The target is an autophagy-related protein. Its binding site is a largely hydrophobic patch between strands and a helix, bordered by charged side chains.

Target sequence: MAKSSFKIQHPLEKRQAESTRIREKYPDRIPVVVEKADRSDVPDIDKKKYLVPADLNVGQFVYVVRKRIKLSAEKAIFIFVENILPPSASLMSKIYEEHKDEDGFLYVTYSGENTFGSSEFH

Starting design, an 81-residue helical minibinder: GAEEIEKIVERLAEEFVEALEAGDEEGAEAVIEEAEEEAKKIKKKIKNEEELKAYRKLLIFLFLAQDPDGKPNIAYKYFNQ

Folding the sequences together gives this model.
């Protein structure tokens, strides 16, 4: 199970404090960490933490991620939560409640490939 | 209606870009605060699919306009094409 670089760089206690502060200050937002899958050739995202409006669906979230990484229109990206592609019509608030980490953040990985966790590229 | 919501989103996005171009961080923050207040009002009054779609355009603006620390996203204008 690959560990998030955000989790490696930040102790649990500080991550919990931050997600709690975000939820208190922005109750209609969910705190999301967005990270690129290892060895994916898509561009890096500019920041890892995001305040995602809870009423967006997954497809709308992906639209914004594409914009922030400046991905050209002909290239695909795939979004994974706990190694699963969530349905694009699902609400981000539903994904958050079902998949949030113990630290209160939702962890999302993006990749140019639709196969998460495969190591056959080595 | 949906047209009123869309006009609100367009105005807020224009004001946000103007504030960023002027280097006016406080003005950009004020636009974000206004957008959050408008989103709360609109959410309570959504009556149909077209208003829901317009409401979600406002949410996309908010997602693009604000960085996680609450500061305005100075790169926003590169996303608004």
């Amino acid at each position: 199970m690959a560990k998030s670089s955000f989790k490696i760089q930040h102790p649990l206690e500080k991550r919990q404090a931050e997600s709690t502060r975000i939820r208190e200050k922005y109750p209609d937002r969910i705190p999301v960490v967005v990270e690129k899958a290892d060895r994916s050739d898509v561009p890096d995202i500019d920041k890892k933490k995001y305040l995602v409006p809870a009423d967006l669906n997954v497809g709308q979230f992906v639209y914004v991620v594409r914009k922030r990484i400046k991905l050209s229109a002909e290239k695909a990206i795939f979004i994974f939560v706990e190694n699963i592609l969530p349905p694009s019509a699902s609400l981000m608030s539903k994904i958050y409640e079902e998949h949030k980490d113990e630290d209160g953040f939702l962890y999302v990985t993006y990749s140019g490939e639709n196969t998460f966790g495969s190591s056959e590229f080595h | 209606g949906a047209e009123e919501i869309e006009k609100i989103v367009e105005r807020l996005a224009e004001e946000f870009v103007e504030a960023l171009e002027a280097g006016d961080e406080e003005g950009a923050e004020a636009v974000i605060e206004e957008a959050e207040e408008e989103a709360k009002k609109i959410k309570k009054k959504i009556k149909n699919e077209e208003e829901l779609k317009a409401y979600r355009k406002l949410l996309i603006f908010l997602f693009l306009a604000q960085d996680p620390d609450g500061k305005p996203n100075i790169a926003y204008k590169y996303f608004n094409q």

Every structure and outcome here reflects a prediction model's view of the interface, and none comes from a laboratory measurement. Each variant swaps residues in the best binder so far, called the template, and is compared with it.

## Variant 1: positions 60 and 68

The swaps are isoleucine 60 to valine, in helix 3, and proline 68 to glycine, in the following loop. Ile60 grazes target Leu56, Tyr63 and Val64, while Pro68 rests on target Lys49 and Tyr50. Per the model, binding moves sharply upward, and this variant becomes the template.

Val60 settles against target Tyr63, Gly68 makes only light contacts, and binder Gln66 now meets target Leu51. A closer helix fit or a freer loop could be responsible, but the two effects cannot be separated.

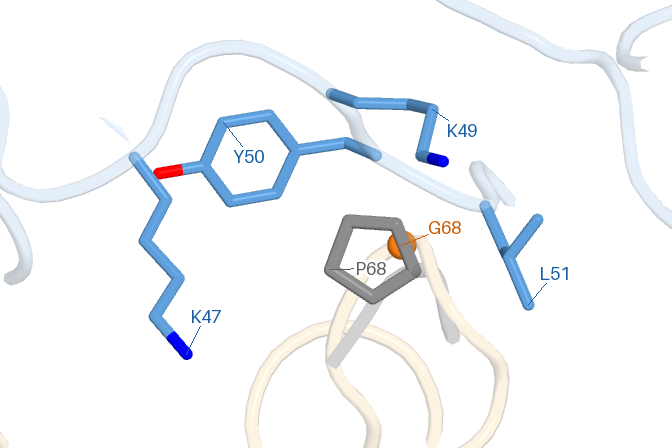
Proline 68 to glycine near target Lys47, Lys49, Tyr50 and Leu51, with the old residue gray, the new orange and the target's blue. In every panel, a dashed line is a polar contact in that particular model; a bond that most other predictions lack is treated as absent in the text.

## Variant 2: position 66

Glutamine 66 to methionine replaces a loop residue that hydrogen-bonds to target Arg29 and lies against Leu51. The modelled complex seems more tightly bound, and the swap joins the template.

Met66 lies against target Tyr26 and Arg29, and binder Leu62 gains a backbone hydrogen bond to that arginine. A flexible nonpolar chain probably suits the aromatic ring and the arginine's aliphatic stem.

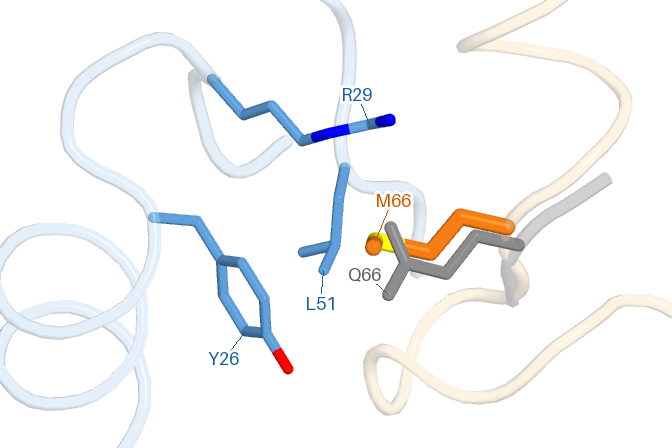
Glutamine 66 to methionine, with target Tyr26, Arg29 and Leu51.

## Variant 3: positions 36 and 59

Glutamate 36 to aspartate, in helix 2, accompanies leucine 59 to phenylalanine, in helix 3. Glu36 forms a salt bridge with target Arg29, and Leu59 contacts target Asp55 and Leu56. The model reports greatly impaired binding.

Asp36 keeps the bridge and Phe59 adds target Pro53, but binder Tyr55 loses its packing and Leu62 its backbone bond. The shorter acid or the larger ring may displace helix 3.

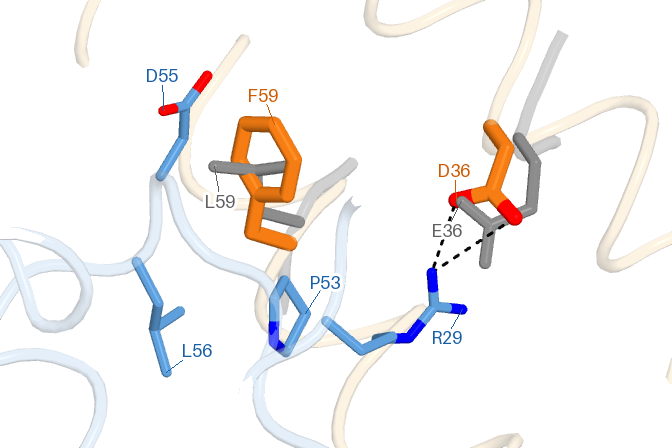
Glutamate 36 to aspartate and leucine 59 to phenylalanine, with target Arg29, Pro53, Asp55 and Leu56.

## Variant 4: positions 55 and 78

This variant combines tyrosine 55 to phenylalanine and tyrosine 78 to histidine. Tyr55, in helix 3, touches and hydrogen-bonds to target Asp55, while loop residue Tyr78 brushes target Lys70. Applied to the template, the pair is predicted to be binding-neutral and is not kept.

Phe55 retains the packing without the bond, and His78 has no stable contact. Binder Val60 and Leu64 also lose some packing. Neither tyrosine hydroxyl appears essential.

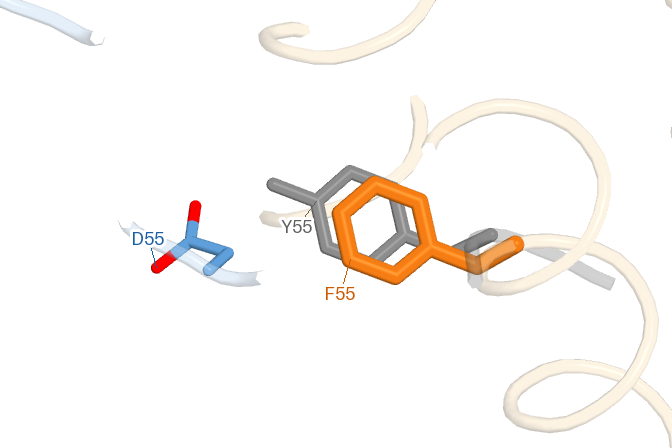
Tyrosine 55 to phenylalanine, with target Asp55.

## Variant 5: position 62

Leucine 62 to isoleucine alters the helix 3 residue whose backbone bonds to target Arg29. With this swap, predicted binding weakens.

The bond persists, so the contacts do not explain the loss. Branching close to the backbone may suit this helix less well.

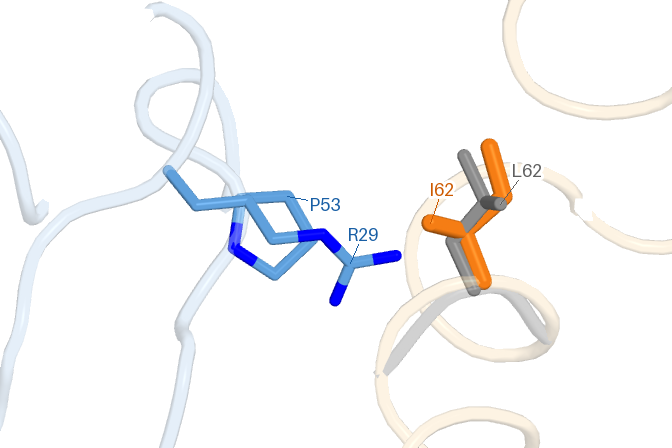
Leucine 62 to isoleucine, with target Arg29 and Pro53.

## Variant 6: position 36

Glutamate 36 to tryptophan replaces the acid paired with target Arg29. It would seem that this leaves computed affinity lower.

Trp36 spreads over target Asp28, Arg29 and Pro53, but the salt bridge goes, as do the binder's Leu62 backbone bond and Met66's packing against target Tyr26. The added surface apparently fails to compensate.

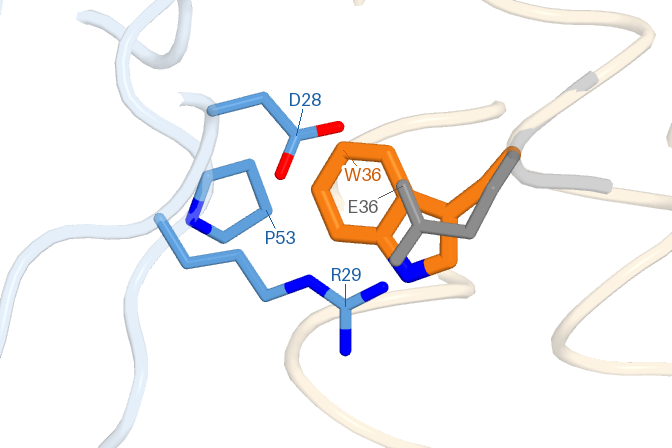
Glutamate 36 to tryptophan, with target Asp28, Arg29 and Pro53.

## Variant 7: position 18

Glutamate 18 to lysine reverses a charge on binder helix 1 that has no lasting target contact. Per the model, binding moves neither up nor down, and the template stands.

Lys18 also lacks a partner, probably because it lies outside the interface.

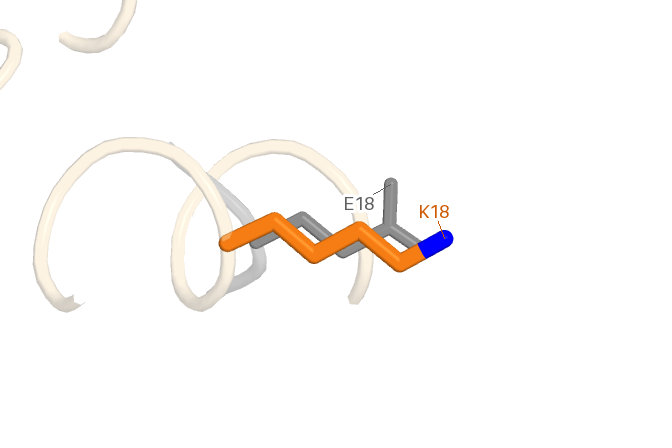
Glutamate 18 to lysine, with no target residue near enough to draw.

## Variant 8: positions 40 and 67

The swaps are lysine 40 to histidine and aspartate 67 to tryptophan. Lys40, in helix 2, forms a salt bridge with target Asp28, and loop residue Asp67 skims target Leu51. The modelled complex seems far more loosely bound.

His40 hydrogen-bonds to target Asp28, and Trp67 meets target Lys47 and Arg68. Binder Asp69 loses its salt bridge to target Lys49, suggesting a disturbed loop, though neither swap is tested alone.

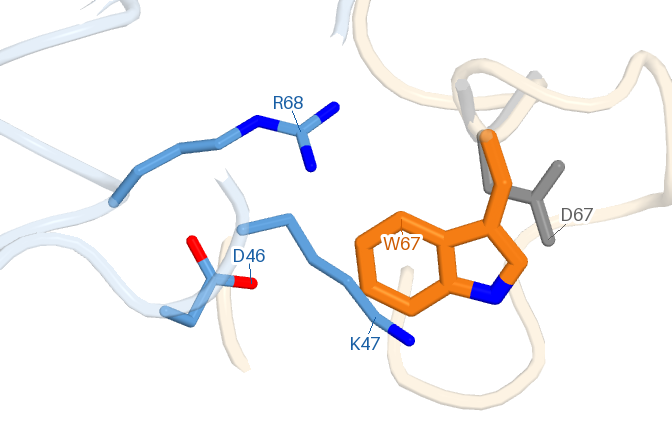
Aspartate 67 to tryptophan, with target Asp46, Lys47 and Arg68.

## Variant 9: position 81

Glutamine 81 to glutamate changes the binder's last residue, which only grazes target Lys67. The model reports essentially unaltered binding, and the swap is not adopted.

Glu81 finds no steady partner, perhaps because the chain end is too mobile to hold a salt bridge.

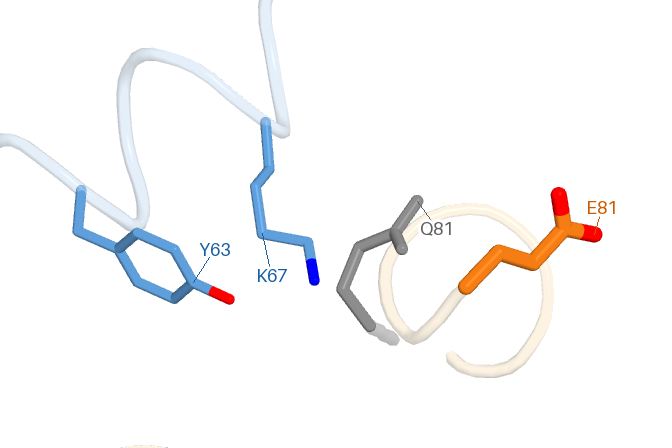
Glutamine 81 to glutamate, with target Tyr63 and Lys67.

## Variant 10: position 79

Phenylalanine 79 to alanine trims a loop side chain resting on target Lys67 and Arg68. The swap is binding-neutral in the prediction, so the template keeps Phe79.

Ala79 scarcely reaches either residue, which suggests that the ring's packing contributes little.

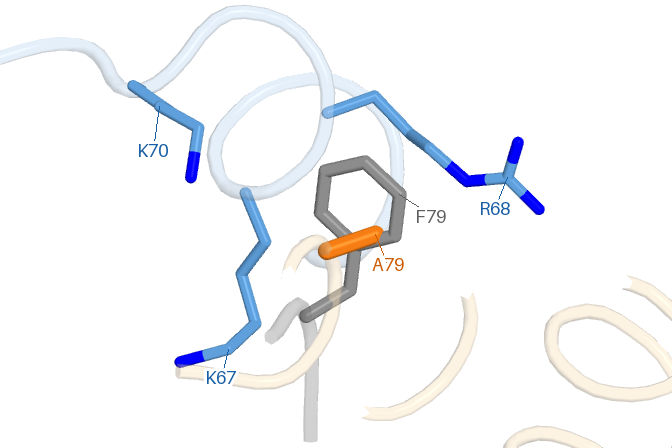
Phenylalanine 79 to alanine, with target Lys67, Arg68 and Lys70.

## Variant 11: position 66

Methionine 66 to tryptophan enlarges the side chain lying against target Tyr26 and Arg29. With this swap, predicted binding weakens greatly.

Trp66 keeps both partners and adds a backbone hydrogen bond to target Arg68, while binder Arg56 loses its backbone bond to target Gln60. The rigid ring may shift how the binder sits.

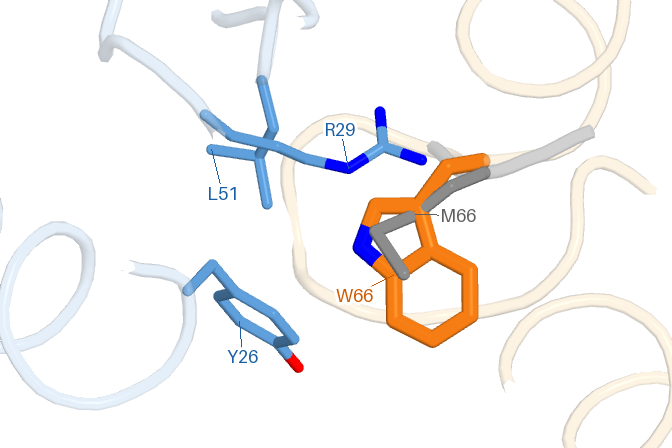
Methionine 66 to tryptophan, with target Tyr26, Arg29 and Leu51.

## Variant 12: positions 63 and 66

Phenylalanine 63 to threonine accompanies methionine 66 to tyrosine. Phe63, in helix 3, nestles among target Tyr50, Val52, Pro53, Leu56, Phe61 and Val64, while Met66 contacts target Tyr26 and Arg29. The pair appears to leave computed affinity much lower.

Thr63 reaches only target Val64, and Tyr66 only target Arg29. An emptied hydrophobic pocket is a likely cause, although the ring at 66 may also contribute.

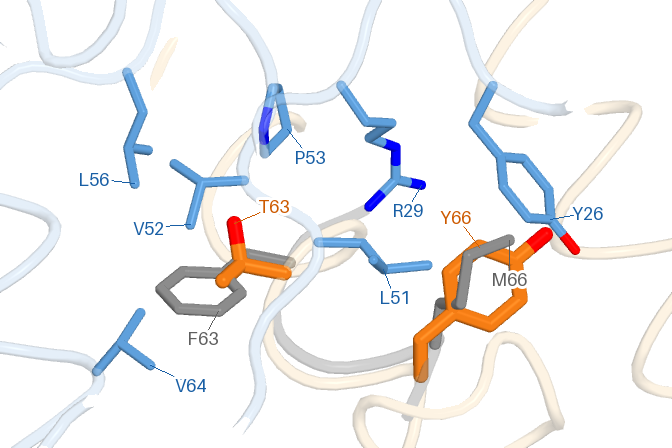
Phenylalanine 63 to threonine and methionine 66 to tyrosine, with target Tyr26, Arg29, Leu51, Val52, Pro53, Leu56 and Val64.

## Variant 13: position 40

Lysine 40 to tyrosine replaces the charge paired with target Asp28. Per the model, binding stays about level, and the template is unchanged.

Tyr40 makes no persistent contact, so this salt bridge appears dispensable. That points, indirectly, to Trp67 as the likelier problem in variant 8.

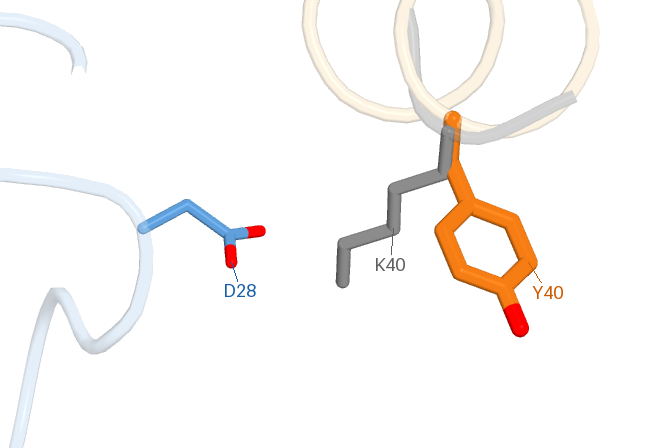
Lysine 40 to tyrosine, with target Asp28.

## Variant 14: positions 43 and 64

The swaps are lysine 43 to glutamine, in helix 2, and leucine 64 to tyrosine, in helix 3. Lys43 lies against target Asp55 in a salt bridge, and Leu64 touches target Val64. The modelled complex seems more loosely bound.

Gln43 offers target Asp55 only a hydrogen bond. Tyr64 contacts target Val64 and Arg68, while binder Phe79 shifts from target Arg68 to Tyr63. Either the lost charge or the added bulk could account for the decline.

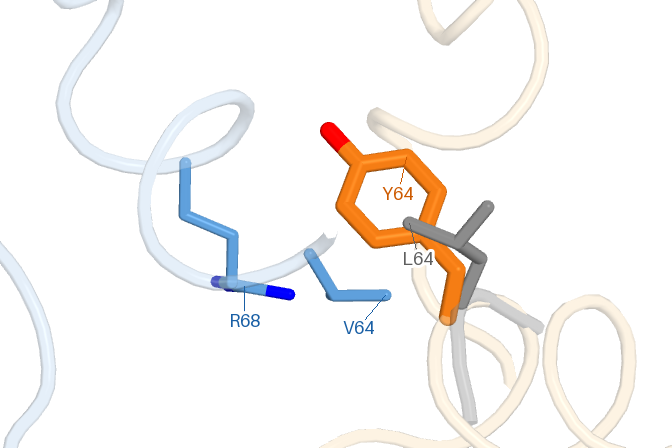
Leucine 64 to tyrosine, with target Val64 and Arg68.

## Variant 15: positions 36 and 55

Glutamate 36 to arginine and tyrosine 55 to arginine replace partners of target Arg29 and Asp55, respectively. The model reports impaired binding.

Both arginines form salt bridges, Arg36 with target Asp28 and Arg55 with target Asp55. Losing the acid beside target Arg29 may outweigh these, consistent with variant 6, but Arg55 could share the blame.

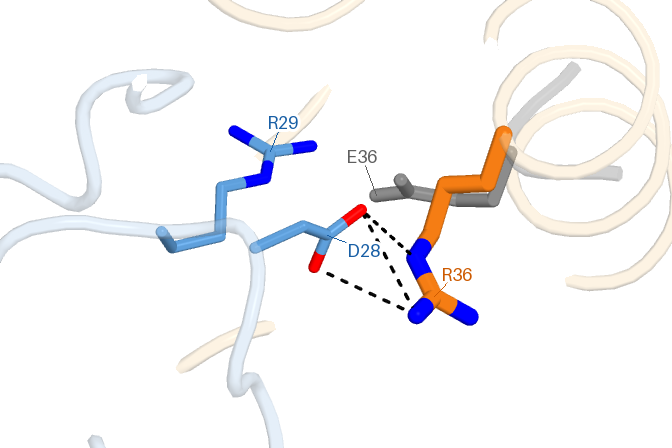
Glutamate 36 to arginine, with target Asp28 and Arg29.

## Variant 16: position 56

Arginine 56 to alanine shortens a helix 3 residue that meets target Gln60 through packing and a backbone hydrogen bond. Applied to the template, it is predicted to be binding-neutral and is not retained.

Ala56 still touches target Gln60, although the bond and some packing by binder Val60 and Phe79 disappear. The long side chain seems unnecessary.

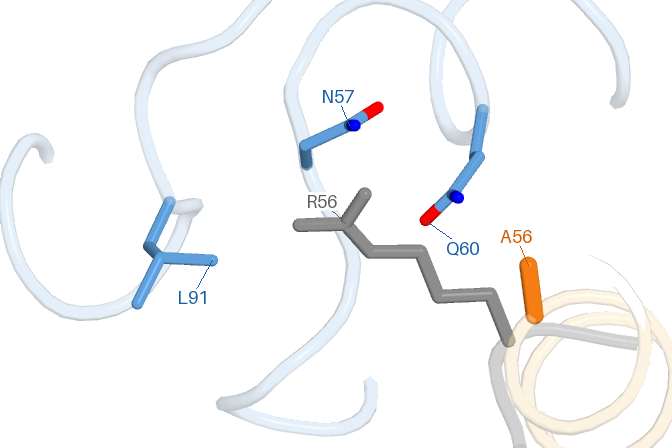
Arginine 56 to alanine, with target Asn57, Gln60 and Leu91.

## Variant 17: position 69

Aspartate 69 to glycine removes a loop acid that pairs with target Lys49 but also sits near the like charge of target Glu18. With this swap, predicted binding weakens.

Gly69 only brushes target Tyr26, Lys49 and Leu51. The salt bridge probably outweighs the repulsion, and glycine may also loosen the loop.

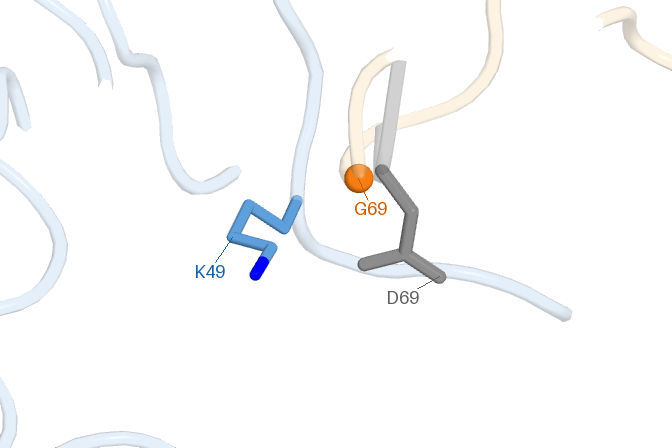
Aspartate 69 to glycine, with target Lys49.

## Variant 18: positions 62 and 81

Leucine 62 to phenylalanine accompanies glutamine 81 to histidine. Leu62 bonds through its backbone to target Arg29, and Gln81 grazes target Lys67. Together they would seem to leave computed affinity far lower.

Phe62 keeps its bond and adds target Pro53, His81 has no stable contact, and binder Arg56 loses its bond to target Gln60. Since position 81 tolerates glutamate, crowding at 62 is the likelier cause, though it is not isolated.

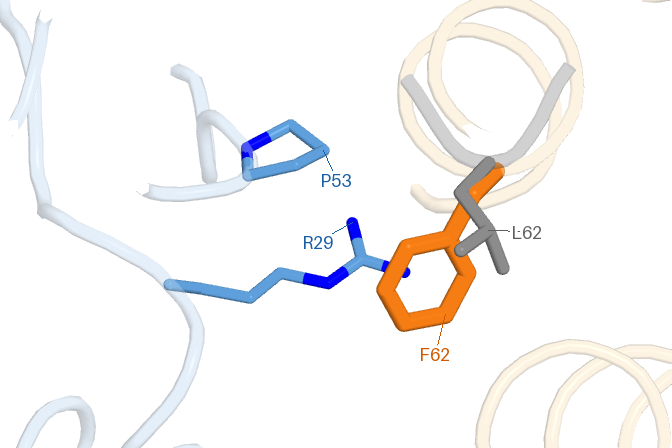
Leucine 62 to phenylalanine, with target Arg29 and Pro53.

## The best design and what the target favors

Variant 2 is the best design, with predicted binding far stronger than at the start. It carries isoleucine 60 to valine, glutamine 66 to methionine and proline 68 to glycine.

Final sequence: GAEEIEKIVERLAEEFVEALEAGDEEGAEAVIEEAEEEAKKIKKKIKNEEELKAYRKLLVFLFLAMDGDGKPNIAYKYFNQ

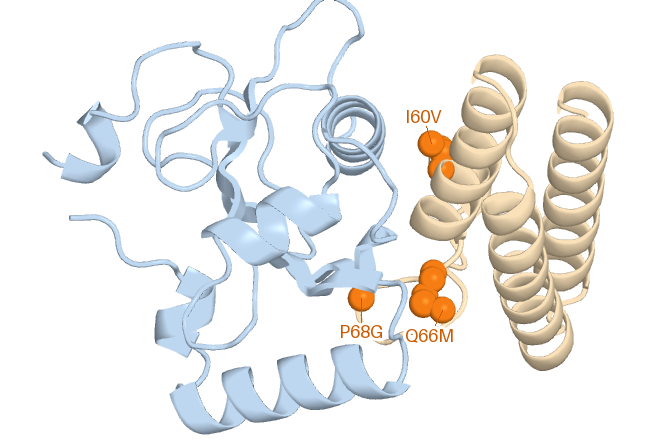
The final complex, with the target pale blue, the binder pale orange and side chains that differ from the start as orange spheres.

The predictions favor an interface carried by binder helix 3 and the following loop. Phe63 fills the target's hydrophobic pocket, flanked by modest aliphatic side chains at 59, 60 and 64, with leucine preferred at 62. Position 66 does best with flexible, nonpolar methionine against target Tyr26 and Arg29. Val60 and Gly68 are supported only as a pair.

Around this core, the predictions favor Glu36 facing target Arg29, Asp69 facing target Lys49 and, less certainly, Lys43 facing target Asp55. Binder positions 18, 40, 56, 79 and 81 each tolerate the single swap tried. The main things to avoid are removing those two acids and introducing bulky aromatics beside the core. Tryptophan at 36 or 66 lowers predicted binding on its own, and new rings at 59, 62, 64 and 67 each appear in a poorer paired variant, despite making new contacts.